# Side-chain swaps in a minibinder against Cmr5

An arginine, long, flexible and tipped with a flat, positively charged group, stands out on a largely helical patch of the CRISPR type III-B/RAMP module-associated protein Cmr5 from Chloroflexota. This protein is the target, and its partner is an 80-residue minibinder.

Target sequence: MKTIEQELAKQVYDRVETFAEAHPVKDCPERKKYGGLAHKLPILVRTAGLAEALAFAQSRKKDEHRDKMLDDLAQALGKTDRNALADASRRAGLQEYVRLTRRTMLALKWFKRFAQSVLEVEATDEGDERGGS

Starting binder: MEYVYIVLNKKGHLITYDDEEEAKEFKEENKGEDLTLFKISKELFEEFLEKNSGITYEEFTSNDGKKLRKELIKLVKKEQ

The patch includes that arginine, R46, along with R102 and the hydrophobic side chains of L94, Y97 and V98. Every swap is made in the binder, on the best design so far, called the template. All structures and outcomes here are computed predictions about the interface, not measurements.

(1) The first mutant, N9A+H13M+Y57M, alters the first two strands and third helix of the starting design, which has no reliable placement on the target. Judged against this template, it confers diminished predicted binding. It is not reliably placed either, so no contact explains the decline.

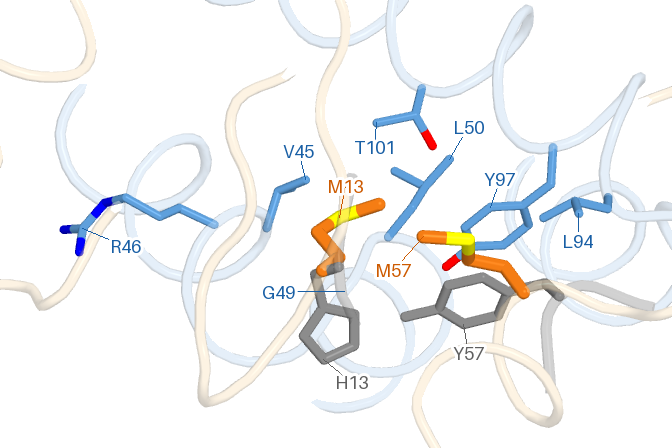
H13M+Y57M near target R46, L94 and Y97, with old side chains gray, new ones orange and target residues blue. Here and below, any dashes link polar atoms that lie close in one sampled model; the text goes by what most predictions agree on, which may be fewer bonds.

(2) E33K+L49V+T56K puts lysines at two loop positions and shortens a leucine in the second helix. Were the binder to take on these swaps, the expected result would be a loss of binding. Its position on the target remains unsettled.

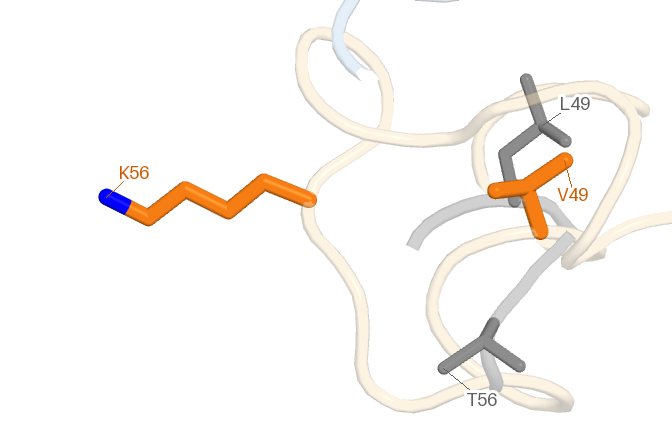
L49V+T56K, with the old binder laid onto the new pose and no target residue close enough to draw.

(3) T16E+Y57F adds an acid to the second strand and removes a hydroxyl from the third helix. The pair registers as a predicted regression from the template, again without dependable contacts to interpret.

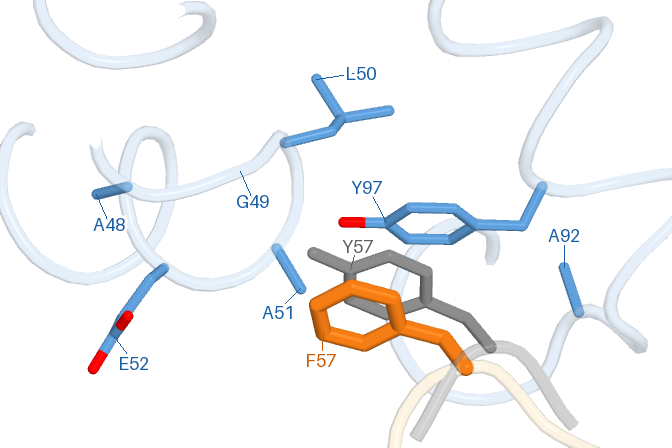
Y57F near target A48, G49, A92 and Y97.

(4) I15L+L49S moves a side-chain branch in the second strand and makes a second-helix position small and polar. In the model, it likely disfavors complex formation. No trustworthy arrangement emerges to suggest why.

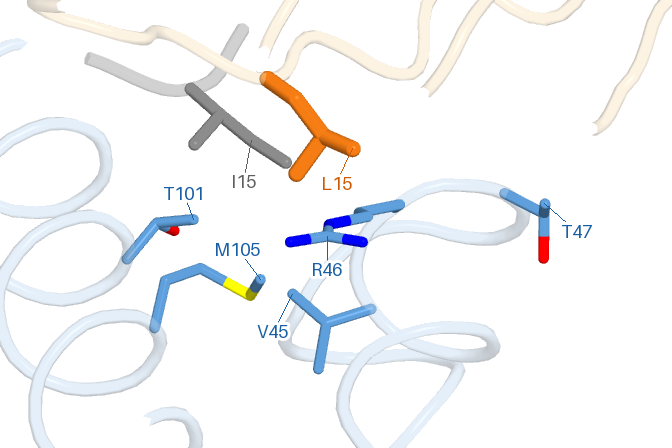
I15L beside target V45, R46 and T47.

(5) E50M+N52H+L68P changes the second and fourth helices. If the binder takes on these swaps, its engagement with the target is expected to be impaired. Proline may disturb the fourth helix, though the complex is too uncertain to confirm this.

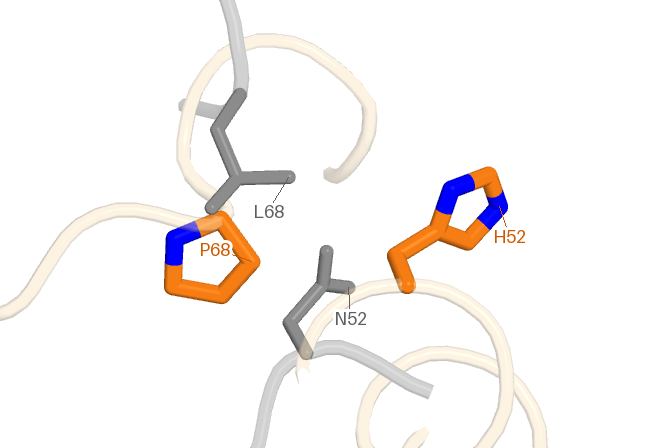
N52H+L68P, with the old binder laid onto the new pose and no target residue within drawing range.

(6) I15A+D18K+E22Y trims a strand residue and replaces acids in a loop and the first helix. Judged against the template, it confers diminished computed binding. The docking stays ambiguous, leaving the cause open.

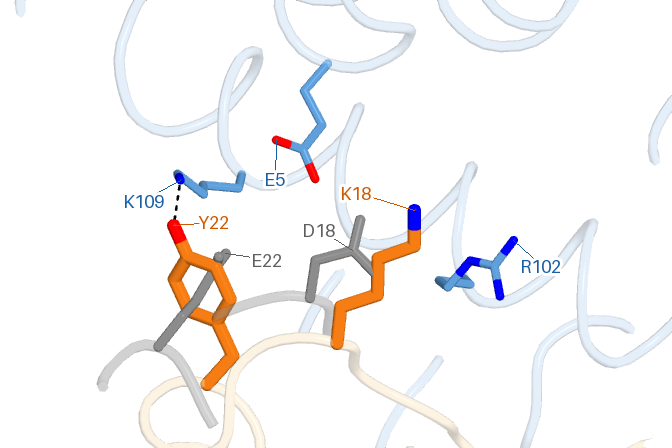
D18K+E22Y with target E5, R102 and K109.

(7) L14V+I55A shrinks hydrophobic residues in the second strand and a loop. Were the binder to adopt both, the predicted result would be weaker binding. Neither version offers reliable contacts to compare.

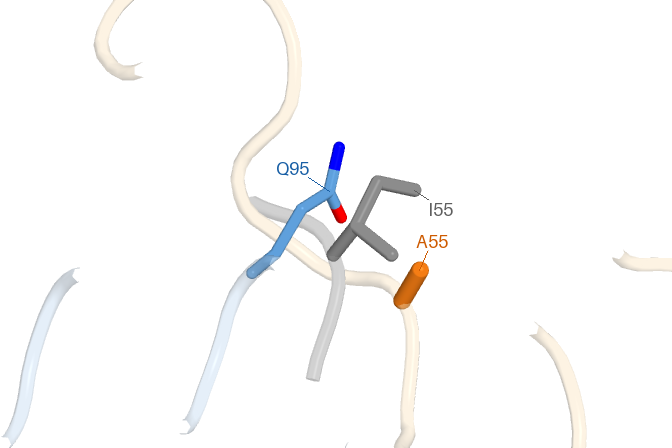
I55A near target Q95, with the old binder laid onto the new pose.

(8) F26W+E29K+E50K, still on the starting design, enlarges an aromatic ring in the first helix and reverses a charge in each of the first two helices. In the model, it likely favors complex formation, and it becomes the template. The binder now has a well-defined placement, with its W26 against target R46 and T47, while neither lysine makes a lasting contact. A broad indole suits an arginine's flat surface, but the altered charge may also matter, and no swap can be credited alone.

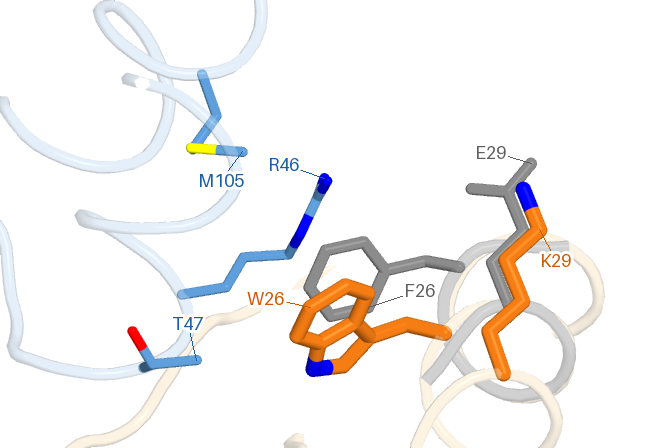
F26W+E29K near target R46, T47 and M105.

(9) I15T+Y17F changes two second-strand residues: I15 rests against target R46, and Y17 only grazes it. The pair registers as a predicted improvement and is carried forward. Binder T15 keeps the packing and adds a hydrogen bond to that arginine, F17 settles against it, and the T16 backbone gains another hydrogen bond to it. Binder H13 loses contact with target G49. The arginine seems to prefer polar partners combined with an aromatic face, although the two swaps are not separated.

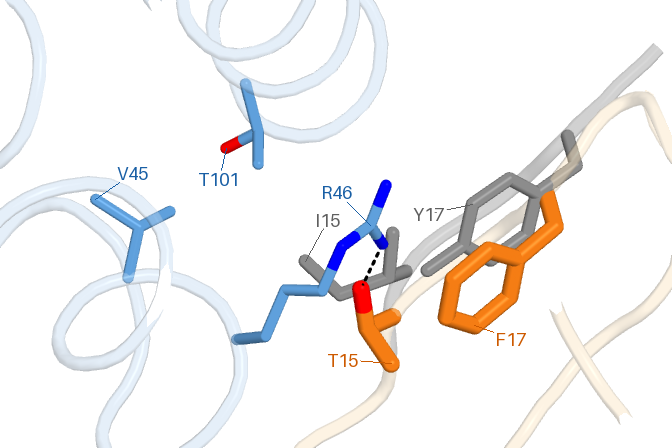
I15T+Y17F beside target V45, R46 and T101.

(10) L49I+N52Y acts on the second helix, where L49 lies against target L94, Q95 and V98, and N52 brushes target L94. If the binder takes on the pair, its modelled engagement will likely be impaired. Binder I49 keeps the same neighbors, Y52 and F48 pack against target L94, and further contacts appear at target T47 and G49. These additions do not explain the decline; isoleucine, branched close to the backbone, may suit the helix less well.

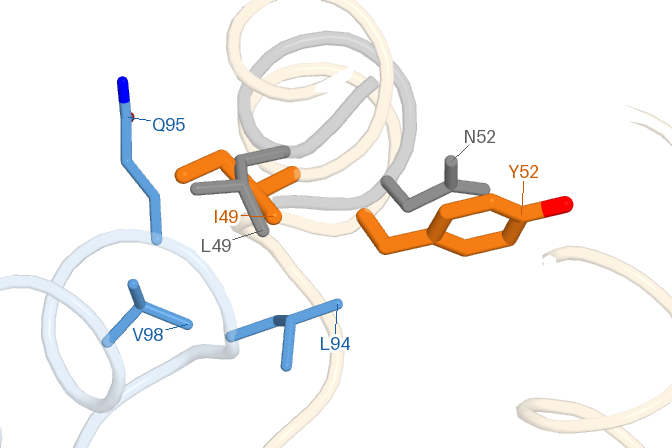
L49I+N52Y facing target L94, Q95 and V98.

(11) W26F+L35S+N52Y replaces the tryptophan lying on target I43 and R46, a loop leucine with no steady partner, and the asparagine skimming target L94. Judged against the template, it confers greatly diminished predicted binding. The binder loses its defined placement, and the responsible swap cannot be identified from this mutant.

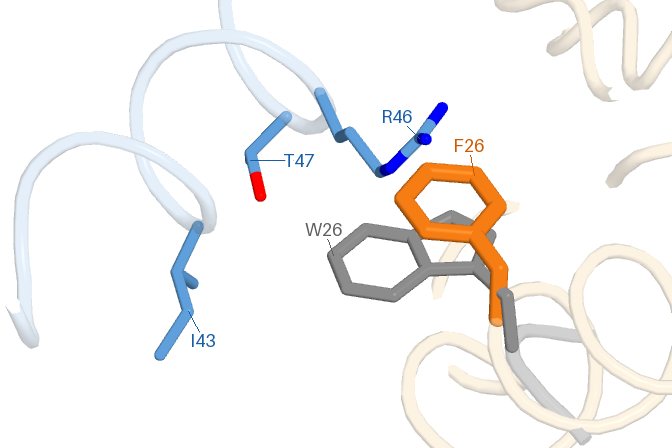
W26F near target I43, R46 and T47, with the mutant laid onto the template's pose.

(12) T16E+W26F pairs the same ring reduction with a swap at T16, which hydrogen-bonds to target R102 and, through its backbone, to target R46. Were the binder to take on both, the result would be essentially no change in predicted binding, so the template stays. Binder E16 keeps the backbone bond, and F26 lies against target R46 and T47. Binder E16 and E46 form salt bridges with target R102, and the like-charged binder K42 is no longer close to it. However, binder D18 loses its own bridge and F45 leaves target V98, so gains and losses plausibly cancel.

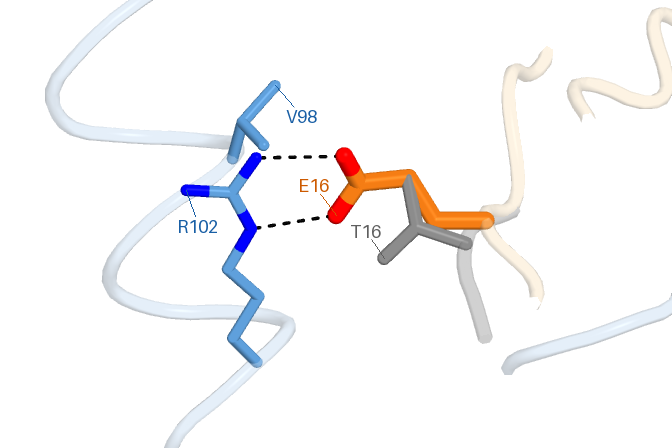
T16E beside target V98 and R102.

(13) W26F+G54N+T61A again replaces the tryptophan on target I43 and R46, now alongside loop and third-helix residues lacking steady target contacts. In the model, it likely leaves complex formation about the same, and it is not adopted. Binder F26 covers target R46 and T47, while the other two remain uninvolved. Either ring apparently serves, which suggests that the large loss in mutant 11 owes more to L35S or N52Y.

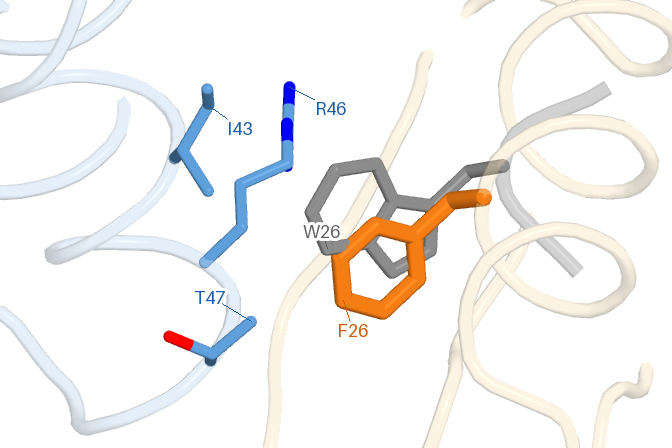
W26F beside target I43, R46 and T47.

(14) L49Y+N52Q+S53V changes the leucine on target L94, Q95 and V98, plus two residues that lightly touch the target's G93 to Q95 stretch. If the binder takes on all three, its engagement is expected to be severely impaired. No dependable placement survives. A tyrosine hydroxyl could be costly on this hydrophobic surface, but the other swaps may share responsibility.

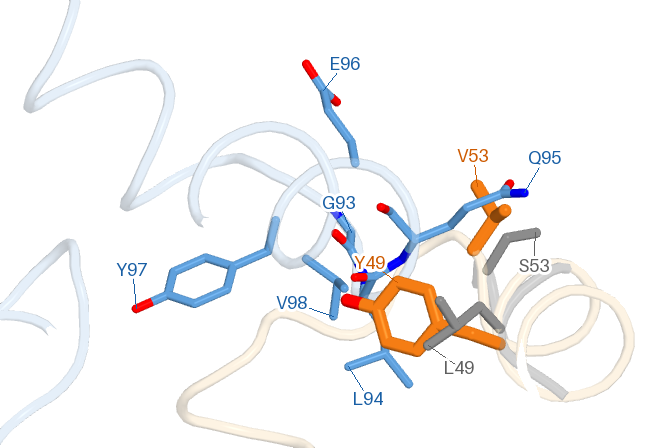
L49Y+S53V near target L94, Q95 and V98, with the mutant laid onto the template's pose.

(15) D18E+E22M+K50H alters two acids that form salt bridges, D18 with target R102 and E22 with target R46, and a lysine grazing target Q95. It registers as a large predicted regression, and the docking becomes uncertain. Methionine cannot replace a charge pair, and the longer acid at binder position 18 may be misaligned, so the hold on both arginines could suffer.

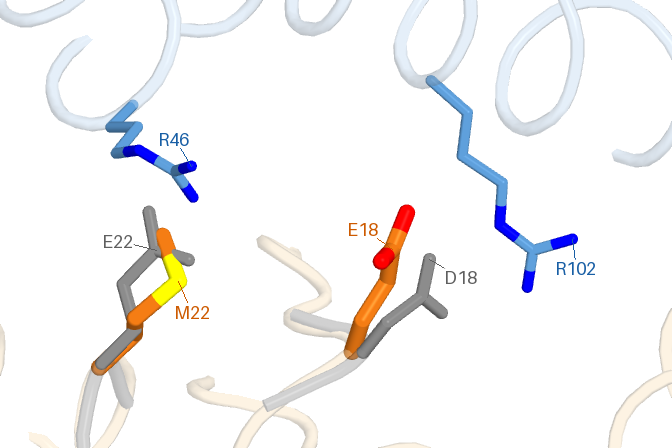
D18E+E22M with target R46 and R102.

(16) K50L+T56R+Y57R replaces the lysine near target Q95, a loop threonine skirting target A92 to L94, and the tyrosine resting on target Y97. In the model, it strongly disfavors complex formation. The binder has no settled position, perhaps because aromatic packing gives way to two positive charges beside a largely nonpolar surface.

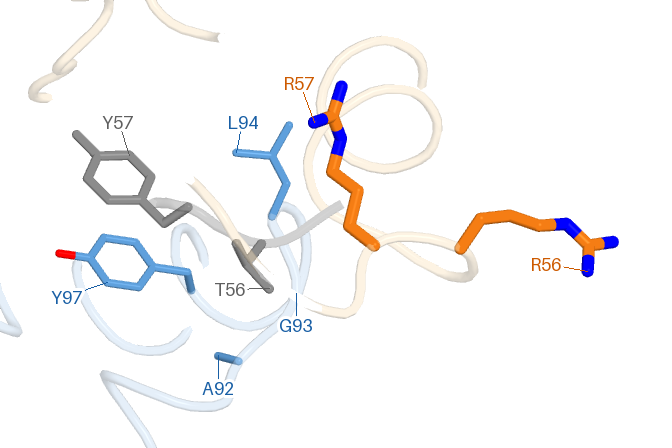
T56R+Y57R near target A92, G93, L94 and Y97, with the mutant laid onto the template's pose.

(17) T36A+L49F changes a third-strand threonine with no lasting target contact and the leucine on target L94, Q95 and V98. If the binder takes on the pair, its predicted engagement is greatly enhanced, and this mutant becomes the template. Binder F49 sits on target L94 and V98, while binder A36 has no steady partner. Binder V4 and F45 gain packing against target R102, and W26 against target T47, although binder H13 releases target A48. A larger, wholly nonpolar ring plausibly fits the hydrophobic pair better, but an indirect contribution from T36A remains possible.

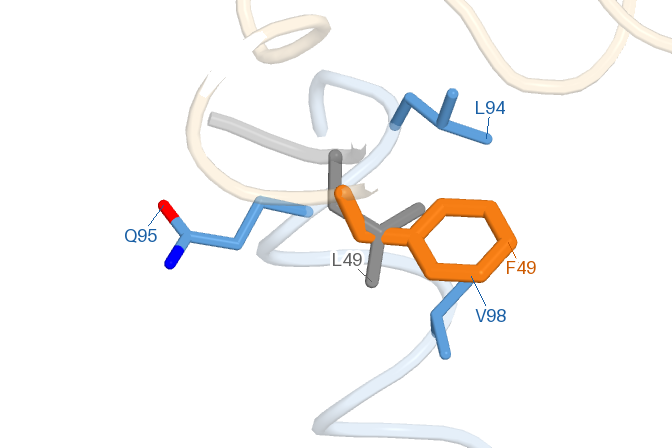
L49F facing target L94, Q95 and V98.

(18) F17P+F49Y+K50A replaces the rings lying on target R46 and on target L94 and V98, together with the lysine now resting on target Q95. Judged against the template, it confers sharply diminished computed binding. Its placement is unreliable. Proline may distort the strand, tyrosine brings a hydroxyl to a nonpolar contact, and alanine lacks lysine's reach; any of these could contribute.

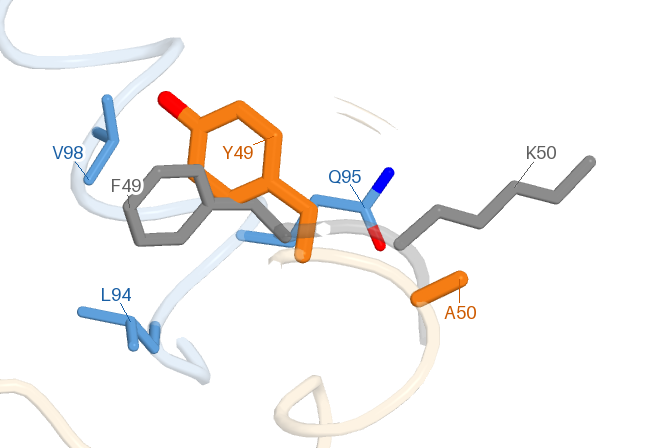
F49Y+K50A with target L94, Q95 and V98.

(19) D34F+F49I+Q80N exchanges the ring on target L94 and V98 and two loop residues without steady target contacts. Were the binder to take on these swaps, the expected result would be a large loss of binding. Binder I49 touches target L94, Q95 and V98, but the whole binder shifts. It gains contacts at target A48, G49 and A92, while its V4, T16 and F45 lose theirs with target R102. The ring may therefore help orient the binder, though the loop swaps could also act indirectly.

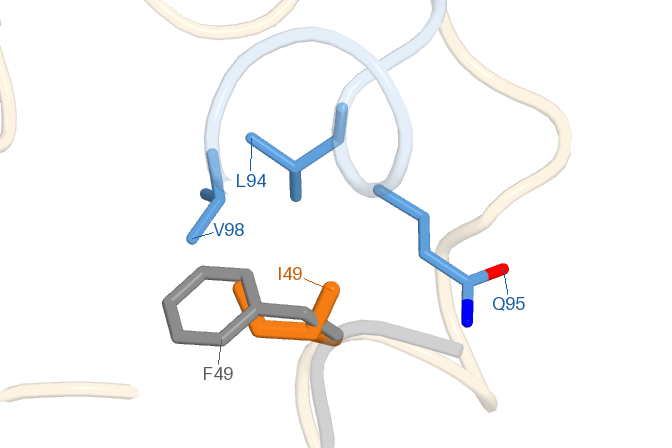
F49I facing target L94, Q95 and V98.

The best design overall is mutant 17, which carries I15T+Y17F+F26W+E29K+T36A+L49F+E50K. It has a confidently modelled interface and is predicted to bind far better than the starting design.

Final binder: MEYVYIVLNKKGHLTTFDDEEEAKEWKEKNKGEDLALFKISKELFEEFFKKNSGITYEEFTSNDGKKLRKELIKLVKKEQ

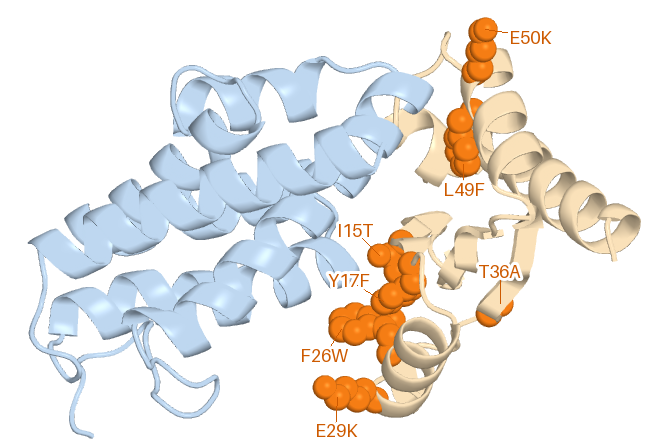
The whole final complex, with the target pale blue, the binder pale orange and side chains that differ from the start as orange spheres.

The predictions favor a binder that surrounds both target arginines with polar partners and packing surfaces. Target R46 takes a salt bridge from binder E22, hydrogen bonds from T15 and the T16 backbone, and aromatic cover from F17 and W26, where phenylalanine also appears adequate. Binder H13 bonds to its backbone. Target R102 takes a salt bridge from binder D18, a hydrogen bond from T16 and packing from V4 and F45. An extra acid at binder position 16 seems merely to exchange one set of contacts for another.

On the target's hydrophobic surface, the predictions favor phenylalanine at binder position 49, spanning target L94 and V98. Binder I55 and F60 also cover target L94, with I55 adding a backbone hydrogen bond, while binder Y57 meets target Y97 and binder K50 meets target Q95.

The predictions disfavor mutants that put isoleucine or tyrosine at binder position 49, disturb the two salt-bridging acids, replace K50, introduce proline into the second strand, or bring arginines to positions 56 and 57. Because each of these swaps comes with others, the preferences at individual positions remain inferences.